# Fitting a minibinder to a MerR family regulator

The starting design is a 69-residue, three-helix minibinder that lies across a loop of its target, a MerR family transcriptional regulator from Actinotalea.

Target sequence: MNYDIEVVELPPRPAAVVRRAKIRPDDVGAFVATAVGEVMTVVRRQGVLPAGPPFTRYGRSADGVLEVEVGVPTSAPVRDVGRVAAMELPGGRAVRTRHTGPYAGVGAAHEAVTHWMTQHGLAVRDLPWESYLDGPEVPRPRTDVVVPCQGVV

Starting binder: MSDEEAVERYARLARKALKRLRNLKLDKPANVFEGLSDEELREKVRELGENMSWLKEVIKLYEEDEEEE

Predicted structure:
């Protein structure tokens, strides 16, 4: 699959997320579905609006096991309630591409971005995320992959 | 709904949310819509809803809440 890859400048964005440590890759999809609903309930009750598509941000725990933050950007910071916490998606320079197709195929977009960054002298600056522009009801949903970057020097 | 209609409907919800926060006299958190004229708000919403699918889902959900109030 060919990806059109671009470098963009992003504003920092308030967001509301649920975090899950020690998650198996196969469990991420089901967790995303549940977590977005939980986040949306908290955001709505606080009189705040989603201000962008839902996202999954990928990290690693101290022991190297996959962890994720799932949520939405928000019009204003939320108050923490239960498992839902305020955070800020990092601003600044990022590499972005769009995957059109099954969510299971989004890994190819992440790999394409990583390869492209190496070839263009860019290093990862912060944890990457994927934003779901379309829901599962769309036959070929669009997903943006975003990787904060910096120059390699 | 059309993309232009979605922008107008989301902008209305954004204004309602701003007014609600001010009426509760809570701390004034940084709100991405604060201080925008009507034209600036529409442009901001167009930027946020570039692809419109998620914007329309938000409108549906929040307007359903209004019907239950």
């Amino acid at each position: 699959m060919n990806y059109d890859i671009e470098v963009v400048e992003l504003p920092p964005r308030p967001a509301a997320v649920v975090r899950r440590a020690k998650i198996r890759p196969d469990d991420v999809g089901a967790f995303v579905a549940t977590a977005v609903g939980e986040v949306m309930t908290v955001v709505r009750r606080q009189g705040v609006l989603p201000a962008g598509p839902p996202f999954t941000r990928y990290g690693r725990s101290a022991d190297g096991v996959l962890e994720v933050e799932v949520g939405v950007p928000t019009s204003a910071p939320v108050r923490d309630v239960g498992r839902v916490a305020a955070m800020e998606l990092p601003g600044g320079r990022a590499v972005r591409t769009r995957h059109t197709g099954p969510y299971a195929g989004v890994g190819a977009a992440h790999e394409a971005v990583t390869h492209w960054m190496t070839q263009h002298g860019l290093a990862v600056r912060d944890l990457p995320w994927e934003s779901y522009l379309d829901g599962p009801e769309v036959p070929r949903p669009r997903t943006d992959v975003v990787v904060p970057c910096q120059g390699v020097v | 709904m059309s993309d232009e209609e979605a922008v107008e409907r989301y902008a209305r919800l954004a204004r309602k949310a701003l007014k609600r926060l001010r009426n509760l006299k809570l701390d004034k958190p940084a709100n991405v819509f604060e201080g925008l004229s009507d034209e600036e708000l529409r442009e901001k919403v167009r930027e946020l809803g570039e692809n419109m699918s998620w914007l329309k889902e938000v409108i549906k959900l929040y307007e359903e809440d209004e019907e239950e109030e």

The binder's Tyr10, Leu48, Trp54, Val58 and Tyr62 gather around the target loop from Val48 to Pro53. Binder Asp65 pairs with target Arg44, while the binder's loops reach target Ser75 and Arg142. Every structure and outcome here comes from computation, not from an assay.

Each round edits the binder and is compared with the running best, initially the starting design.

## The rim and the third helix

Round 1 puts glycine in place of Asn51, which hydrogen-bonds to target Arg142, and threonine in place of Leu61, which rests against target Arg44. Would the complex be more or less stable?

About equally stable, by prediction, so neither edit is kept. Gly51 only grazes the target, while Thr61 still meets target Arg44. The lost hydrogen bond seems dispensable.

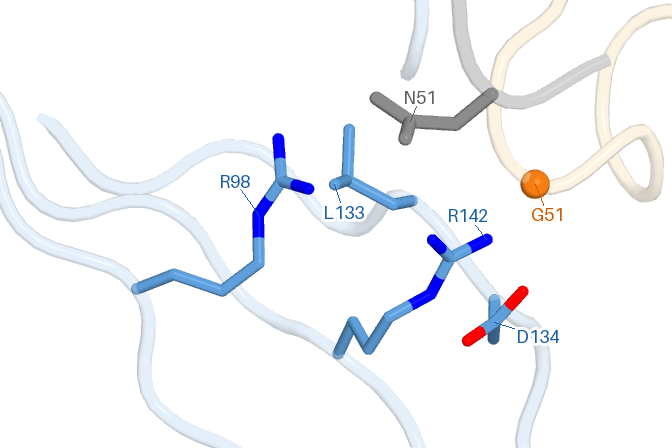
Glycine in place of Asn51 near target Leu133, Asp134 and Arg142, with the old side chain gray, the new orange and target residues blue. These views use one predicted model apiece and draw its polar contacts as dashes; some don't hold up in repeat predictions, and the text doesn't count them.

Round 2 introduces serine in place of Ala17, which brushes target Gly47 and Leu49, and leucine in place of Val32, which touches target Pro14 and pairs backbones with target Ser75. What happens to binding?

Predicted binding decreases, and both edits are dropped. No reliable pose emerges. Leucine may crowd the backbone pairing, though serine could also be responsible.

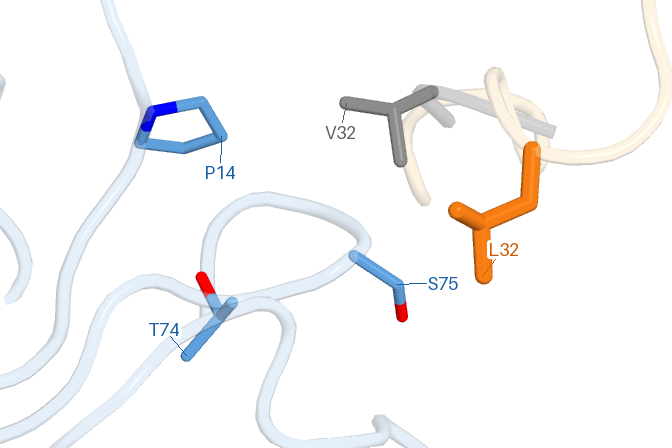
Leucine in place of Val32, overlaid on the earlier pose, with target Pro14, Thr74 and Ser75.

Round 3 tries methionine in place of Ala14, which grazes target Leu49, and valine in place of Tyr62, which lies against target Arg44, Leu49 and Pro50 and hydrogen-bonds to target Val48's backbone. Is binding affected?

It seems to be: predicted binding weakens greatly, and the pair is discarded. The binder has no dependable placement. Valine probably cannot fill the ring's space, and methionine may add crowding.

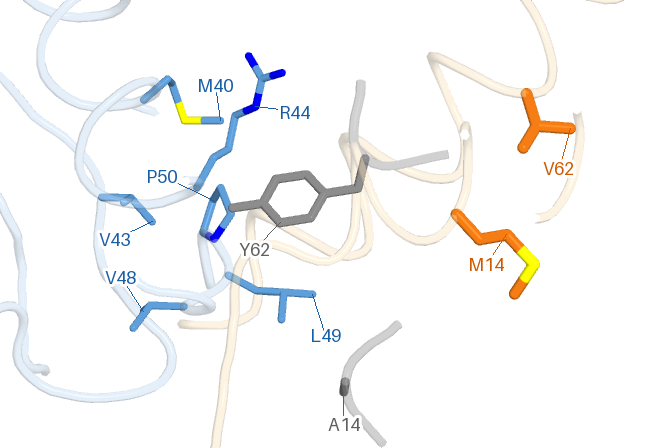
Valine in place of Tyr62 and methionine in place of Ala14, overlaid on the earlier pose, with target Arg44, Leu49 and Pro50.

Round 4 puts isoleucine in place of Val32, beside target Pro14 and Ser75, and glutamate in place of Leu61, against target Arg44. Would the complex gain or lose stability?

It is predicted to be far less stable, so the running best stands. Glutamate could in principle pair with arginine, but no trustworthy pose shows this. Both larger replacements for Val32 accompany losses, hinting at limited room, though neither is tested alone.

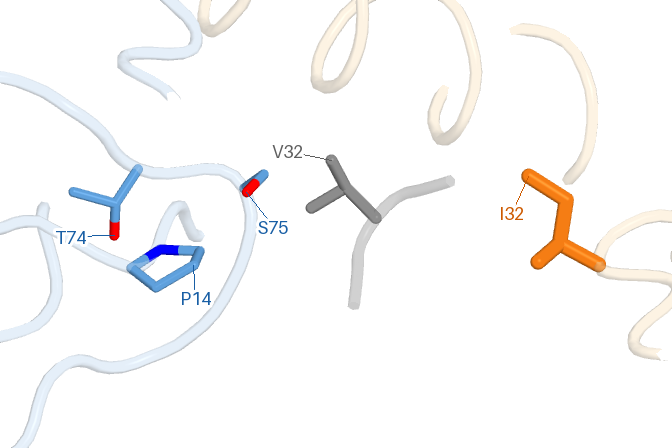
Isoleucine in place of Val32, overlaid on the earlier pose, with target Pro14, Thr74 and Ser75.

Round 5 introduces tyrosine in place of Leu13, which skims target Leu49, and threonine in place of Asp65, which forms a salt bridge with target Arg44. How does binding respond?

Computed binding decreases, and neither edit stays. The pose is uncertain, but neutral threonine cannot form a salt bridge, a plausible cost.

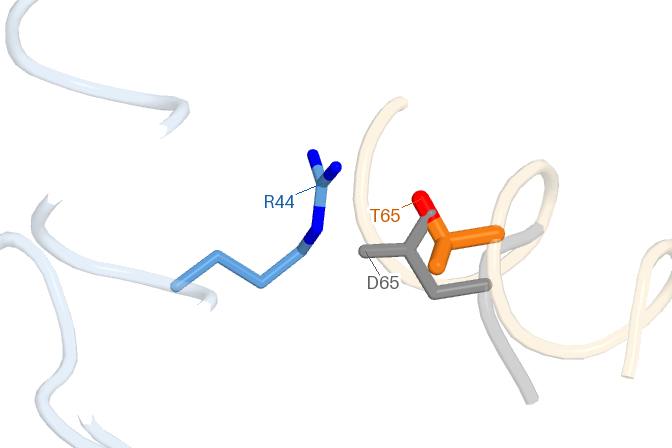
Threonine in place of Asp65, with target Arg44.

Round 6 again tries tyrosine in place of Leu13, with glycine in place of Ala30, which grazes target Ser75 to Pro77, and leucine in place of Glu57, near the like-charged target Glu137. Does this affect binding?

It doesn't appear to in the prediction, and the starting design remains the running best. Tyr13 settles against target Leu49 and the charge repulsion disappears, but binder Asn51 loses its hydrogen bond to target Arg142. Gains and losses may cancel. Since Tyr13 is tolerated here, suspicion for round 5 leans toward Thr65.

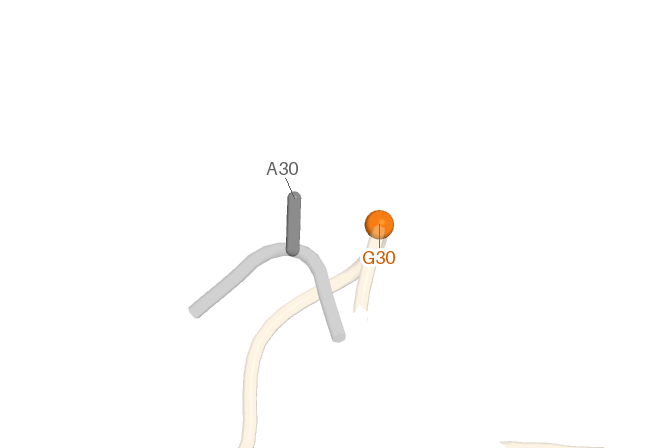
Glycine in place of Ala30, with no target residue near enough to draw.

## Around the target's proline-rich loop

Round 7 puts glutamate in place of Pro29, which brushes target Ala76 and Pro77, and phenylalanine in place of Trp54, which covers target Ala51, Gly52 and Pro53. Would the complex be more or less stable?

Far more stable, by prediction, and both edits enter the running best. Phe54 meets target Pro54, and binder Leu13 and Phe33 close onto target Leu49. Glu29 makes no lasting contact, so a better-seated, smaller ring is the likelier explanation, although the edits are not separated.

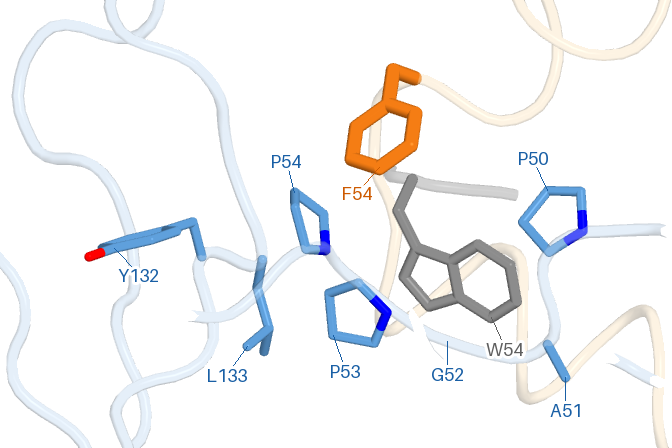
Phenylalanine in place of Trp54, with target Pro50 through Pro54, Tyr132 and Leu133.

Round 8 introduces phenylalanine in place of Tyr10, which touches target Leu49 and hydrogen-bonds to target Pro50's backbone, and isoleucine in place of Leu48, against target Ala51 and Gly52. What happens to binding?

Predicted binding falls sharply, and the pair is dropped. The binder adopts a different pose, with Phe10 making no steady contact and Ile48 against target Tyr103, Tyr132 and Pro136. Isoleucine's shape may suit the original site poorly, but the contacts do not reveal which edit drives the move.

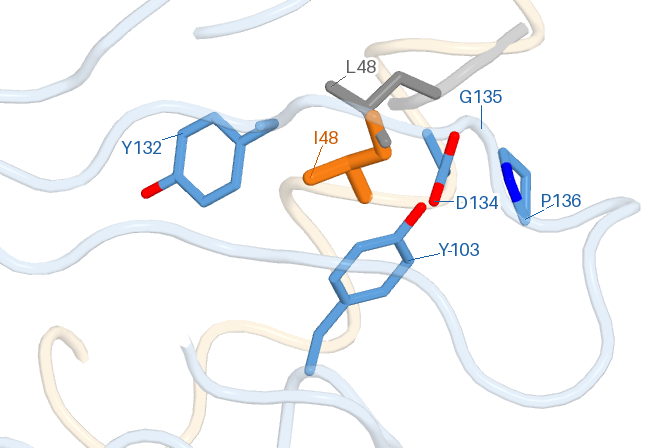
Isoleucine in place of Leu48, with the old binder overlaid on the new pose, near target Tyr103, Tyr132 and Pro136.

Round 9 tries glutamine in place of Asn51, now against target Leu133, and threonine in place of Tyr62, nestled among target Met40, Arg44 and Val48 to Pro50. Does binding change?

Apparently so: modelled binding weakens greatly, and neither edit is kept. No convincing pose forms. As in round 3, a short side chain at position 62 probably leaves a hollow.

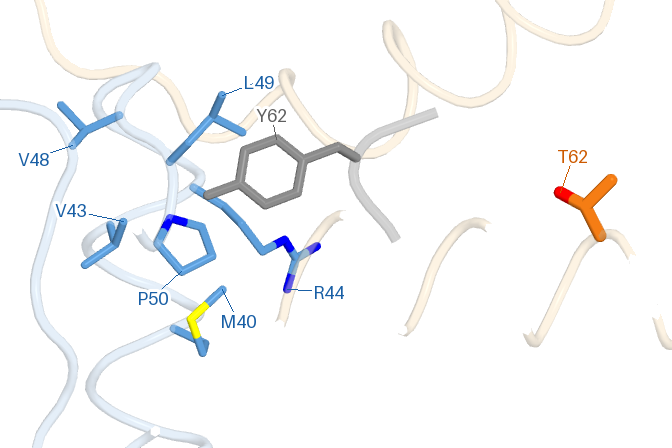
Threonine in place of Tyr62, overlaid on the earlier pose, with target Met40, Arg44 and Val48 to Pro50.

Round 10 puts glutamate in place of Arg20, against target Gly47, tyrosine in place of Leu21, which skims target Ala76, and tryptophan in place of Tyr62, hydrogen-bonded to target Val48. Would stability rise or fall?

Predicted stability falls steeply, so the running best stands. Glu20 and Tyr21 touch the same neighbours, and Trp62 occupies the tyrosine's site but lacks its hydrogen bond. Binder Met52 and Ser53 also lose contacts. Aromatic bulk alone may not suffice at position 62, though the other edits could contribute.

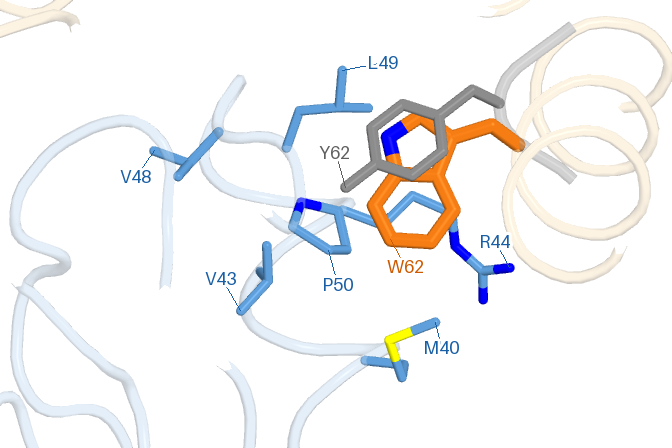
Tryptophan in place of Tyr62, with target Met40, Val43, Arg44 and Val48 to Pro50.

## The flanking contacts

Round 11 introduces asparagine in place of Phe33, which leans on target Leu49 and Ser75, and asparagine in place of Ser53, which hydrogen-bonds to target Leu133 and Asp134. What becomes of binding?

Computed binding decreases greatly, and both edits are discarded. With no reliable pose, the reasons are guesses: Asn33 gives up hydrophobic surface, and Asn53 may be too long for serine's hydrogen bonds.

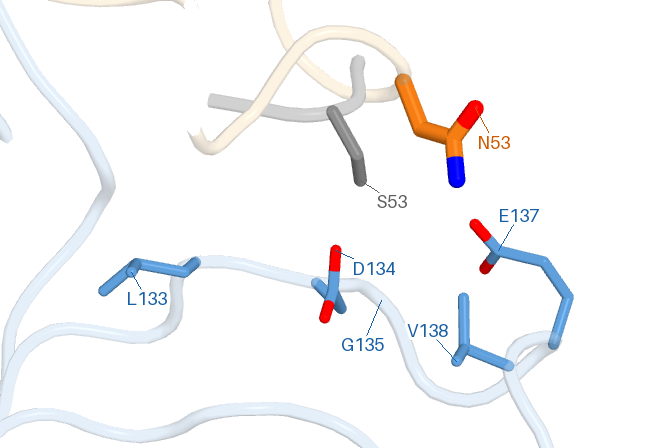
Asparagine in place of Ser53, with target Leu133, Asp134 and Glu137.

Round 12 repeats asparagine in place of Phe33, now with glutamine in place of Asp65, the salt-bridge partner of target Arg44. Is binding affected?

It seems so: predicted binding is much weaker, and the running best is unchanged. The placement is again uncertain. Losing the ring, the charge or both could explain it.

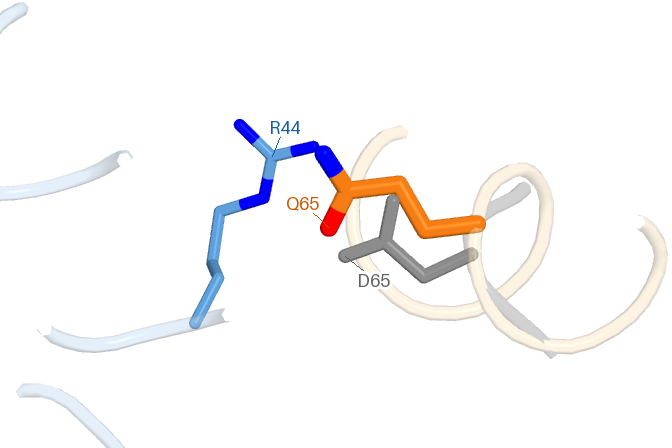
Glutamine in place of Asp65, overlaid on the earlier pose, with target Arg44.

Round 13 puts valine in place of Asn51, beside target Leu133, and alanine in place of Ser53, bonded to target Leu133 and Asp134. Would the complex be more or less stable?

Far less stable, by prediction, and neither edit stays. No dependable pose appears. Alanine lacks serine's hydroxyl, and valine may resist a turn that asparagine and glycine adopt easily.

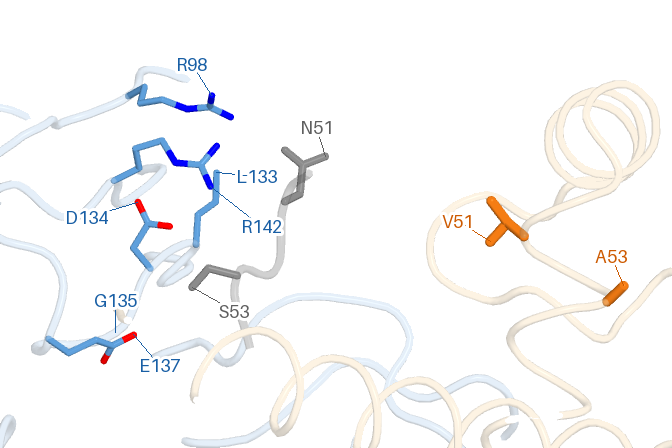
Alanine in place of Ser53 and valine in place of Asn51, overlaid on the earlier pose, with target Leu133, Asp134 and Arg142.

## The face over target Leu49 to Gly52

Round 14 introduces lysine in place of Ala17, now against target Leu49, and valine in place of Leu48, against target Ala51 and Gly52. What happens to binding?

Predicted binding increases, and both edits join the running best. Each new residue keeps the old partners. Binder Asn31, Phe33 and Asn51 gain contacts with target Ser75, Ala51 and Pro53 respectively, while binder Met52 loses contacts and Ser53 its backbone pairing. This suggests a modest reseating that cannot be credited to either edit alone.

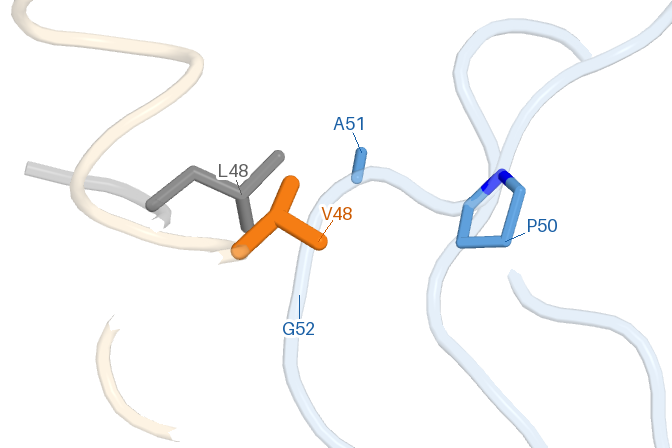
Valine in place of Leu48, with target Pro50, Ala51 and Gly52.

Round 15 tries phenylalanine in place of Tyr10, hydrogen-bonded to target Pro50's backbone, arginine in place of Leu21, which grazes target Gln46 and Gly47, and phenylalanine in place of Leu55, which has no consistent target contact. Does binding change?

It seems to: modelled binding improves, and all three edits are carried forward. Phe10 lies against target Leu49 and Pro50, Phe55 also reaches that proline, and Arg21 only brushes target Ala76. Aromatic rings pack well against proline, which may explain the gain. Phe10 also appears in round 8, so its effect should be judged together with its neighbours.

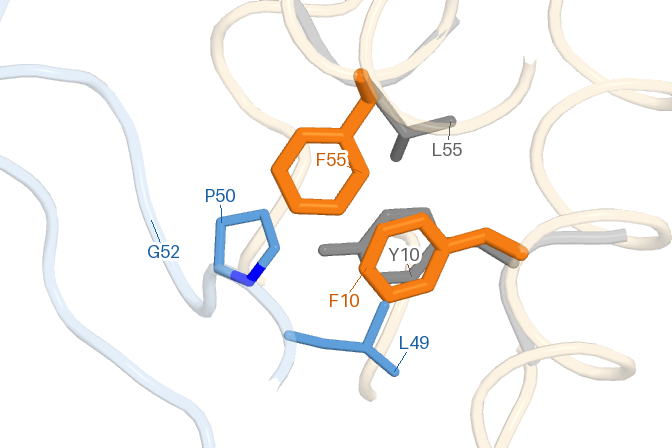
Phenylalanine in place of both Tyr10 and Leu55, with target Leu49, Pro50 and Gly52.

Round 16 puts serine in place of Ala14, which skims target Leu49, and tryptophan in place of Phe55, against target Pro50. Would the complex gain or lose stability?

It is predicted to be far less stable, and the pair is dropped. Ser14 still skims the leucine, but Trp55 holds no steady contact, and binder Phe54 loses target Val72. Tryptophan may be too bulky, or serine may weaken the first helix.

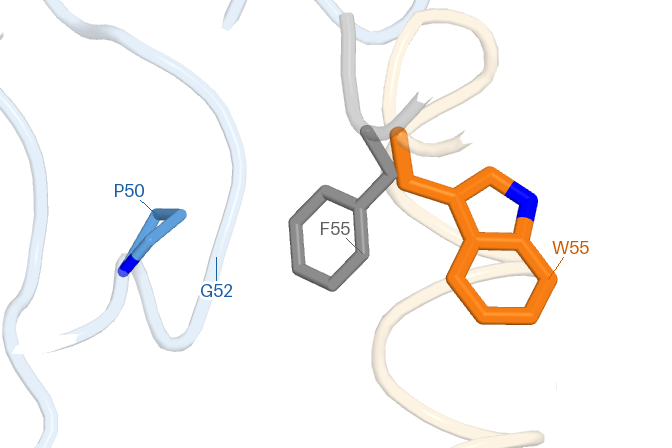
Tryptophan in place of Phe55, with target Pro50 and Gly52.

## The whole interface

The best design overall comes from round 15 and is predicted to bind far better than the start. It carries Phe10, Lys17, Arg21, Glu29, Val48, Phe54 and Phe55.

Final binder: MSDEEAVERFARLARKKLKRRRNLKLDKEANVFEGLSDEELREKVREVGENMSFFKEVIKLYEEDEEEE

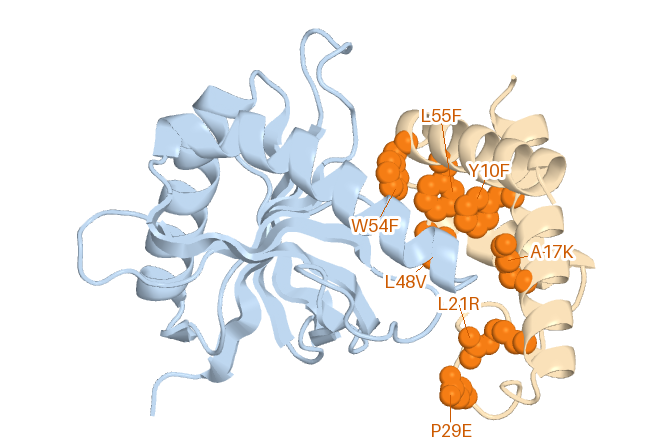
The final complex, with the target pale blue, the binder pale orange and side chains that differ from the start as orange spheres.

The predictions favor a hydrophobic, largely aromatic cover over target Leu49 and Pro50, supplied by binder Phe10, Phe33, Phe54, Phe55 and Val58, with a compact valine at binder position 48 against target Ala51. They favor tyrosine at binder position 62, offering both a ring and a hydrogen bond to the target backbone. Around this core, they favor binder Asp65 opposite target Arg44, binder Val32 beside target Ser75, and the small polar binder residues Asn51 and Ser53 facing target Tyr132 to Glu137.

They disfavor designs that replace binder Tyr62 or Ser53, enlarge Val32, neutralize Asp65, make position 33 polar or put isoleucine at 48. Designs with phenylalanine at 54 and 55 fare better than those with tryptophan. Because every round combines edits, these preferences for single positions remain inferences.